A glutamate on a beta strand, ringed by hydrogen bonds from a binder loop, was the most distinctive residue of this site. It belonged to a Halobacterial output domain-containing protein from Haloarcula, and the binder was a nanobody. All structures and binding effects described here were computed, and none was measured.

Target sequence: MMDNTTEHTGTVQNSETIKTAIKRVIANLEGCPASKLGTLSHCVNITNLNDIVSSNPTPDEKAQSVLFSYCGYEVVVYCDRTIEVTA

Starting nanobody: QVQLVESGGGSVQAGGSLRLSCAASGNTSSLILMGWFRQGPGKEREGVASISRRGGRTYYTDSVKGRFTISQDNAKNTIYLQMNSLKPEDTAMYFCAGATNLFGHSLKPSYFNYWGRGTQVTVSS

Predicted complex (target, then binder):
């Protein structure tokens, strides 16, 4: 149902990989250890994720985001290291 | 496979309005993003607006912000583009597009997997 949609925001922490951050955010929402989540690389290209959150993006890269499905959630990762998740 | 069918195109005077519709059929559960693109005479296809299916996140190209509104009705697997304050430079073939994953810019055509045949919008001065 559309009226049960829930949005959550996380941030990729310093020295944390984007993969670790996404799994941490989703694991918290699921109430389980990150080890119980499905393999992220089956849902999104990890290299593209790393490129989005790398330092010193070009002006064209500042508008970029990566949107994908993972564990039944819609996940968006932005260049500013923000992670948005919707159930 | 997903099929996309646009409707609502036509001719209008500058300052007028049009509303485009795009109905999706087939394996629509695979779509995470739908959007509108346009191609004017002698120009490359450019993104206009997109909307994410689950979160309702929208993105607009700068030239249409404040004039165009993208929306969706997921029960009907349909997206809409309300185009107000139309200008002659908005004249183009408008295409509906769908993506199963998006890598990079949310309005980059190469990241969209499915395309409609297009509907013509003509704005006379």
């Amino acid at each position: 149902m559309m009226d049960n949609t829930t949005e959550h925001t996380g941030t990729v922490q310093n020295s944390e990989t984007i993969k670790t951050a996404i799994k941490r955010v989703i694991a918290n929402l699921e109430g389980c250890p990150a080890s119980k989540l499905g393999t992220l690389s089956h849902c999104v290209n990890i290299t593209n994720l790393n490129d989005i959150v790398s330092s010193n993006p070009t002006p064209d890269e500042k508008a970029q985001s990566v949107l994908f499905s993972y564990c039944g959630y819609e996940v968006v990762v932005y260049c500013d290291r923000t992670i948005e998740v919707t159930a | 496979q997903v099929q996309l069918v646009e409707s609502g195109g036509g001719s209008v005077q500058a300052g007028g309005s049009l509303r485009l519709s795009c109905a999706a059929s087939g394996n629509t559960s695979s779509l995470i993003l739908m959007g509108w693109f346009r191609q004017g005479p002698g120009k490359e296809r450019e993104g206009v607006a997109s909307i994410s299916r689950r979160g309702g996140r929208t993105y607009y190209t700068d030239s249409v912000k404040g004039r165009f509104t993208i929306s969706q009705d997921n029960a009907k697997n349909t997206i809409y583009l309300q185009m107000n304050s139309l200008k002659p430079e908005d004249t183009a073939m408008y295409f509906c597009a769908g993506a199963t994953n998006l890598f990079g810019h949310s309005l980059k055509p190469s990241y969209f997997n499915y395309w409609g045949r297009g509907t013509q919008v003509t704005v006379s001065s």

Numbering ran sequentially along each chain, without an antibody scheme. The binder's CDR2 loop surrounded that glutamate, Glu74, while CDR3 paired backbone to backbone with target Ser65 and Leu67, and CDR1 rested against target Leu67 and Phe68. Each variant was built on the best design so far, the current lead, and compared with it.

The first variant combined I32L, L102I and G104R. Binder Ile32 had rested against target Leu67 and Phe68, while Leu102 and Gly104 had made the backbone hydrogen bonds to target Leu67 and Ser65, respectively. The predicted verdict was weaker binding. No reliable complex emerged, perhaps because an arginine in place of glycine crowded the paired backbones, though any of the three could have been responsible.

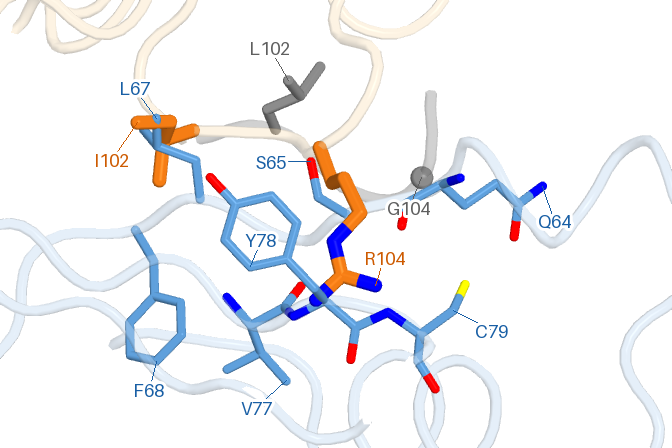
G104R and L102I overlaid on the earlier pose near target Ser65 and Leu67, with old side chains gray, new ones orange and target residues blue. The close-ups each come from a single predicted structure, whose polar contacts are dashed; the text goes by what most predictions agree on, which may be fewer bonds.

R57Y replaced a binder arginine that had formed salt bridges with target Glu74 and Glu84, lain against Val76 and hydrogen-bonded to Thr86. The R57Y form was predicted to grip less tightly. Its placement became uncertain, and the likely cost was the positive charge, since neutral tyrosine cannot form salt bridges with glutamates.

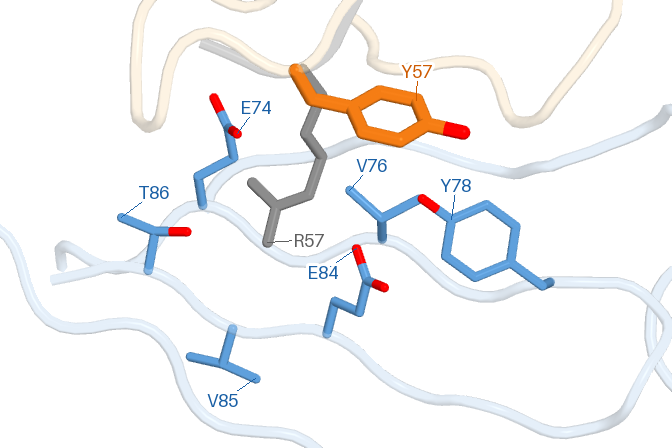
R57Y overlaid on the earlier pose near target Glu74, Val76 and Glu84.

I32V, G55A and G104D altered the binder's contact with target Leu67 and Phe68, and both glycines whose backbones had bonded to the target, Gly55 to Glu74 and Gly104 to Ser65. In the computational screen, the combination weakened binding. No dependable contacts could be assigned. Valine may have filled less space, or the loops may have needed glycine's backbone freedom.

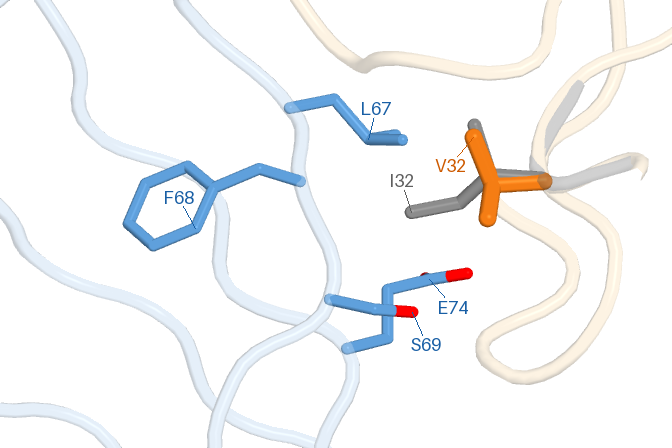
I32V overlaid on the earlier pose near target Leu67 and Phe68.

G55P, L102M and G104A changed binder residues whose backbones had bonded to target Glu74, Leu67 and Ser65, respectively. The computed verdict was that binding worsened. The binding geometry was unresolved, but proline lacks an amide hydrogen and so probably forfeited the bond to Glu74.

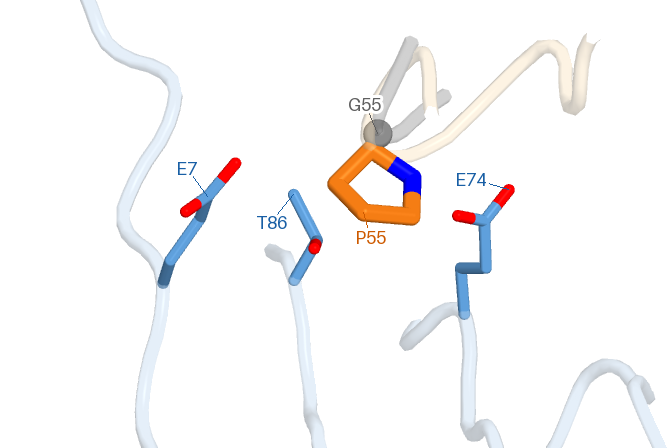
G55P overlaid on the earlier pose near target Glu7, Glu74 and Thr86.

S29D, N101R and F103H came next. Binder Ser29 had made no lasting contact, Asn101 had grazed target Cys43 and Leu67 through Ser69, and Phe103 had nestled among target Val44, Asn45, Asn48 and Val66. This form was expected to hold the target less tightly. It could not be placed reliably, and the smaller, more polar histidine may have suited the valines poorly.

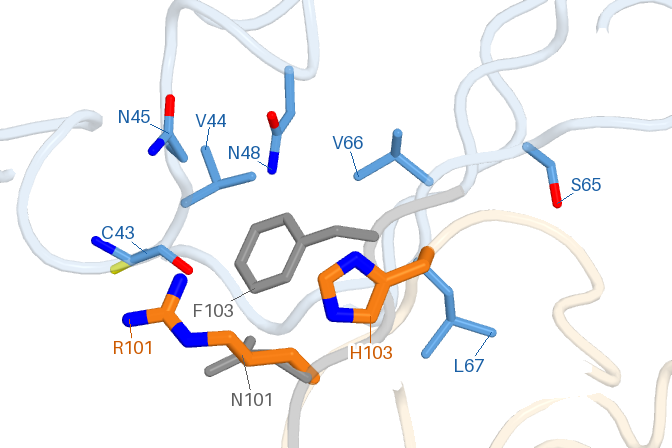
F103H and N101R overlaid on the earlier pose near target Cys43, Val44 and Val66.

I32L, G55S and Y59P involved binder Ile32, beside target Leu67 and Phe68, Gly55, bonded to target Glu74, and Tyr59, which had no regular partner. The set was predicted to weaken binding. No trustworthy complex remained to inspect, although proline might have distorted the strand supporting CDR2.

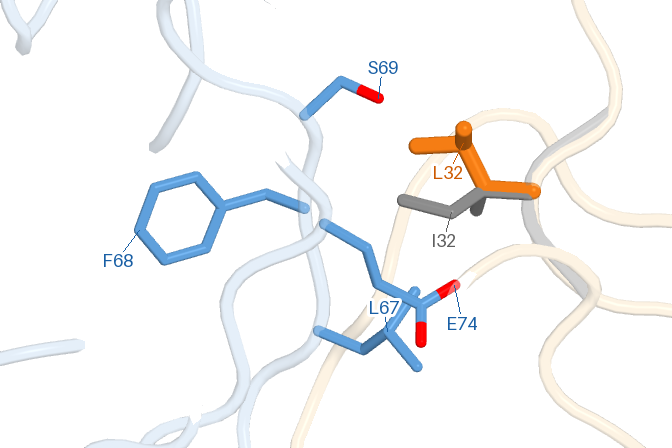
I32L overlaid on the earlier pose near target Leu67 and Phe68.

Another variant joined R54K, N101T and P109D. Binder Arg54 had bonded to the backbone of target Gly72 and, through its own backbone, to Glu74, which it also lay against. Binder Asn101 had only skimmed the target, and Pro109 had made no lasting contact. The predicted verdict was improved binding, and this became the current lead. Lys54 kept the arginine's contacts and added packing against target Ala87, while Thr101 stayed marginal and Asp109 found no partner. The added packing may have helped, but no replacement was tested alone.

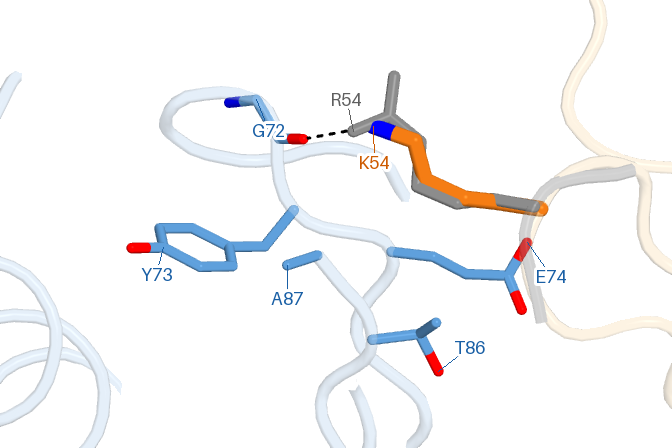
R54K near target Gly72, Glu74 and Ala87.

R57W, Y59W and L102K were made on this lead, where binder Arg57 formed salt bridges with target Glu7, Glu74 and Glu84. Binder Tyr59 had brushed target Leu67, and Leu102 had both bonded to and leaned on it. The modelled grip was looser. No clear arrangement emerged, plausibly because the variant removed a positive charge from the acidic patch and put one beside a hydrophobic leucine.

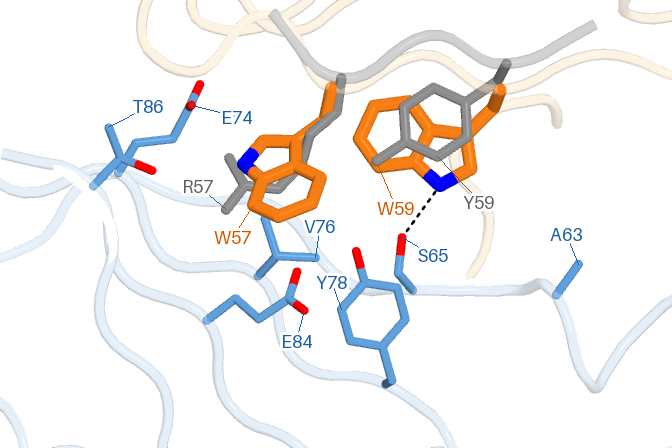
R57W and Y59W near target Glu74, Val76, Tyr78 and Glu84.

K54F, G55L and R57V changed three binder residues that had all engaged target Glu74. The screen predicted far weaker binding. The complex was poorly defined, and hydrophobic side chains probably left the target's glutamates without compensating charges.

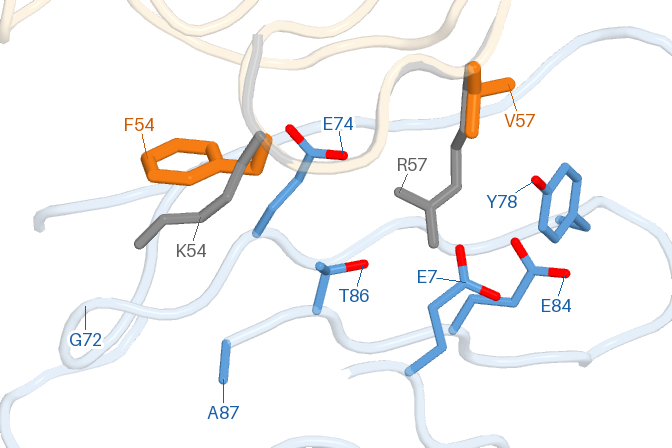
K54F and R57V overlaid on the earlier pose near target Glu7, Glu74 and Glu84.

G55L, Y59F and G104T replaced the binder glycines bonded to target Glu74 and Ser65, along with the tyrosine that had grazed Leu67. The computed verdict was much worse binding. No secure placement was found. Bulk at the glycine positions seemed a likelier cause than the missing tyrosine hydroxyl.

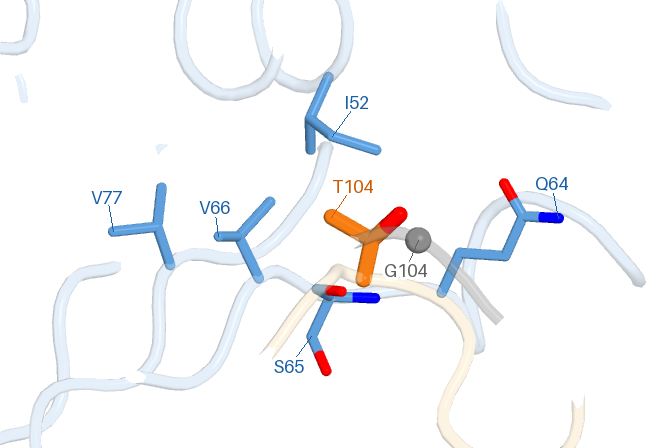
G104T overlaid on the earlier pose near target Gln64, Ser65 and Val66.

G55D, Y59L and G104D addressed the same binder positions, facing target Glu74, Leu67 and Ser65. This form was predicted to grip far less tightly. Its contacts were unresolved, but besides the loss of both glycines, Asp55 may have been repelled by target Glu74.

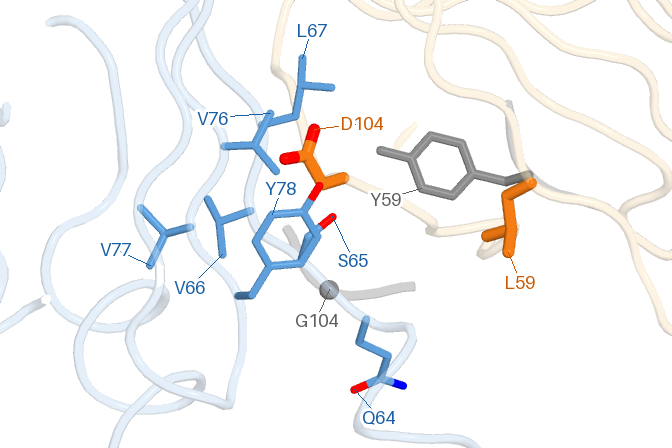
G104D and Y59L overlaid on the earlier pose near target Ser65, Leu67 and Tyr78.

T101V, F103Y and Y111K followed. In the current lead, binder Thr101 had lightly touched target Cys43, Leu67 and Phe68, Phe103 had rested on target Asn48 and Val66, and Tyr111 had lacked a stable contact. The combination was predicted to strengthen binding and was carried forward. Val101 packed against target Phe68, and Tyr103 contacted target Val44, Asn45, Asn48 and Val66 while hydrogen-bonding to the Asn45 backbone. Binder Leu33 also settled against target Leu67, whereas Lys111 had no steady partner. Tyrosine plausibly suited this partly polar patch by offering both a ring and a hydroxyl, although its contribution was not isolated.

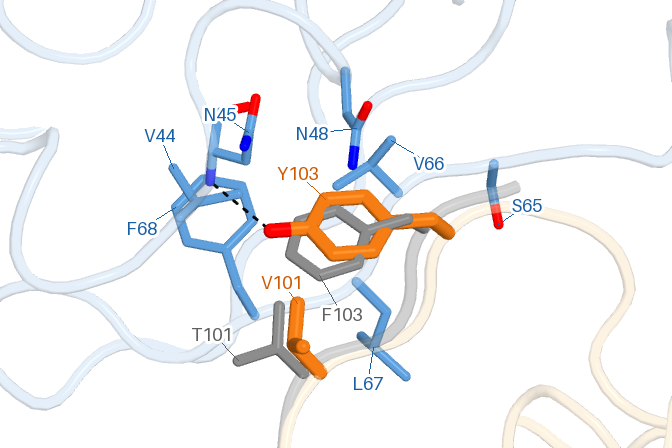
F103Y and T101V near target Val44, Asn45, Asn48 and Phe68.

S52R, L102E and Y103L replaced the binder serine hydrogen-bonded to target Glu74, the leucine paired with Leu67 and the tyrosine bonded to Asn45. The predicted verdict was a large loss of binding. With no reliable complex, possible reasons included crowding by arginine, a charge against target Leu67 and the loss of the aromatic ring.

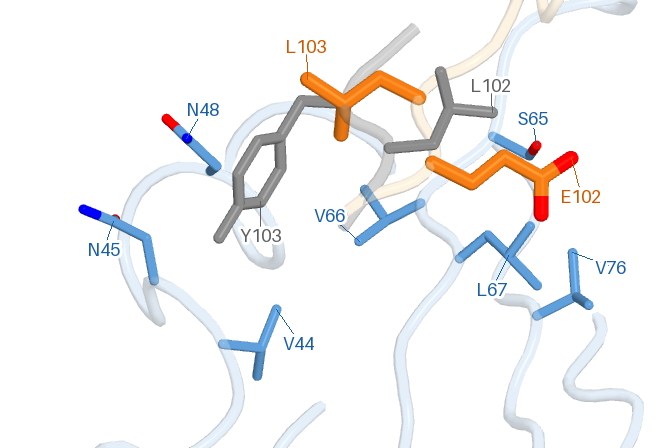
Y103L and L102E overlaid on the earlier pose near target Asn45, Val66 and Leu67.

Y59S changed a binder tyrosine that had no persistent target contact in the current lead. The Y59S form was predicted to grip far more tightly and became the current lead. Ser59 made no steady contact either, and binder Lys54 lost its packing against target Ala87. The gain belonged to this one replacement, but the contacts did not explain it.

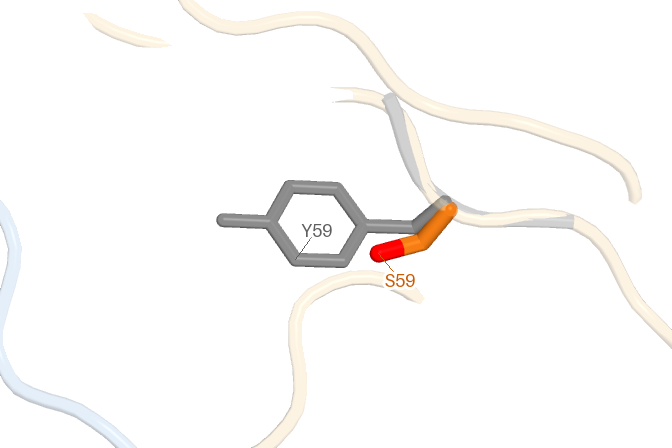
Y59S, with no target residue close enough to be drawn.

G55L, R57L and L102S replaced the binder glycine bonded to target Glu74, the arginine bridging Glu7, Glu74 and Glu84, and the leucine lying on Leu67. In the computational screen, binding weakened greatly. The binder's position became uncertain, probably reflecting lost salt bridges and reduced hydrophobic packing.

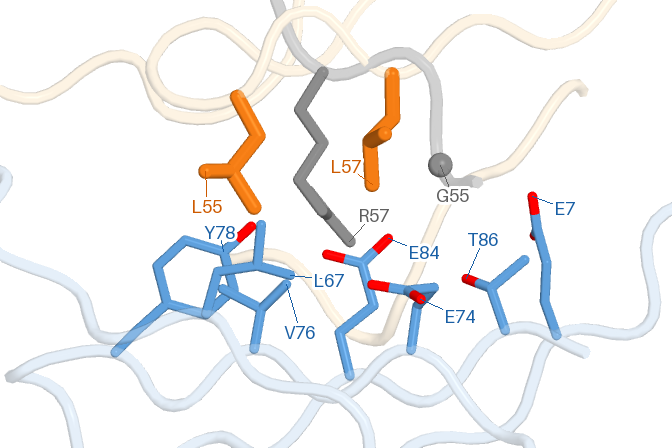
R57L and G55L near target Glu7, Glu74 and Glu84.

K54R, V101N and Y103F restored three starting residues. Binder Lys54 had engaged target Gly72 and Glu74, Val101 by then only grazed target Val44, Leu67 and Phe68, and Tyr103 had occupied the patch around target Asn45. The computed verdict was far weaker binding. No dependable structure resulted. Phenylalanine lacked the hydroxyl that presumably bonded to Asn45, but the other reversions could also have contributed.

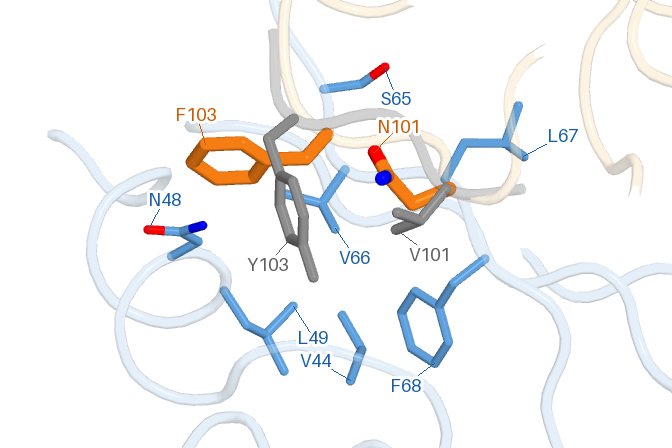
Y103F and V101N overlaid on the earlier pose near target Val44, Asn48 and Phe68.

K54R, L102F and Y103H changed the binder residues that had bonded to the target backbone at Gly72, Leu67 and Asn45, respectively. This form was expected to hold on far less tightly. Its arrangement was unresolved. Phenylalanine may have been too bulky beside target Leu67, or histidine too short to reach Asn45.

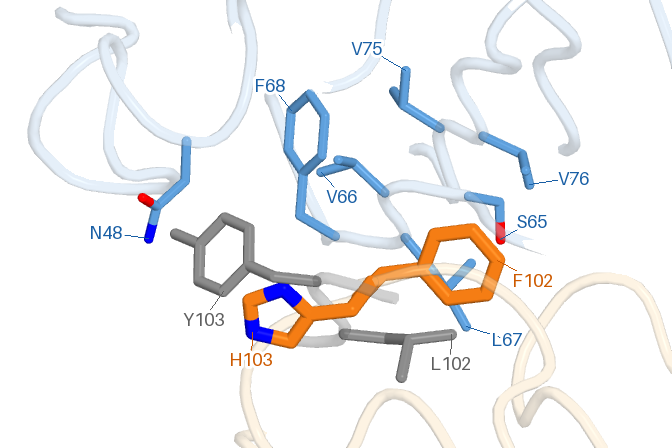
L102F and Y103H overlaid on the earlier pose near target Asn48, Val66 and Leu67.

The best design overall was therefore the lead that gained Y59S, differing from the start by R54K, Y59S, N101V, F103Y, P109D and Y111K. It was predicted to bind far better than the starting nanobody, with a confidently modelled interface.

Final nanobody: QVQLVESGGGSVQAGGSLRLSCAASGNTSSLILMGWFRQGPGKEREGVASISRKGGRTSYTDSVKGRFTISQDNAKNTIYLQMNSLKPEDTAMYFCAGATVLYGHSLKDSKFNYWGRGTQVTVSS

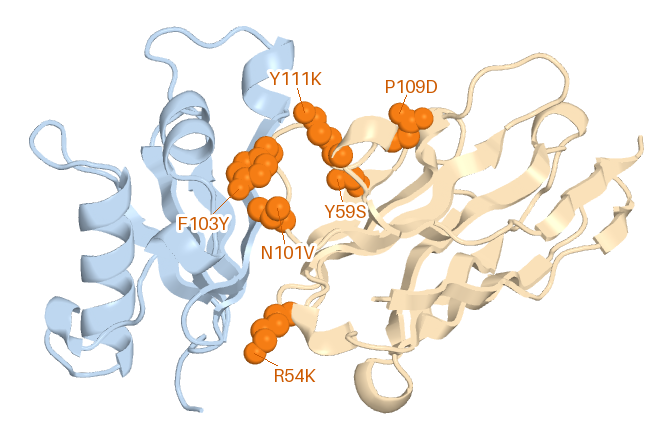
The whole final complex, with the target pale blue, the binder pale orange and side chains that differ from the start as orange spheres.

At the target's acidic patch, the predictions favored a positive charge and well-placed hydrogen bond donors. Binder Arg57 bridged target Glu7, Glu74 and Glu84, while Ser52 and the backbones of Arg53, Lys54 and Gly55 surrounded Glu74. Around target Leu67 they favored aliphatic side chains, namely binder Ile32, Leu33 and Leu102, with Leu102 and Gly104 supplying the backbone pairing. Binder Tyr103 provided a ring and a hydrogen bond near target Asn45, and His105 bonded to target Asp60 while resting on Ala63 and Gln64. Serine was preferred to tyrosine at binder position 59, despite making no steady contact.

The predictions argued against removing the charge at binder position 57. They also disfavored every variant that replaced Ile32, Gly55, Leu102 or Gly104, or put histidine or leucine at position 103, although those warnings rested on combined replacements and were less certain for any one position.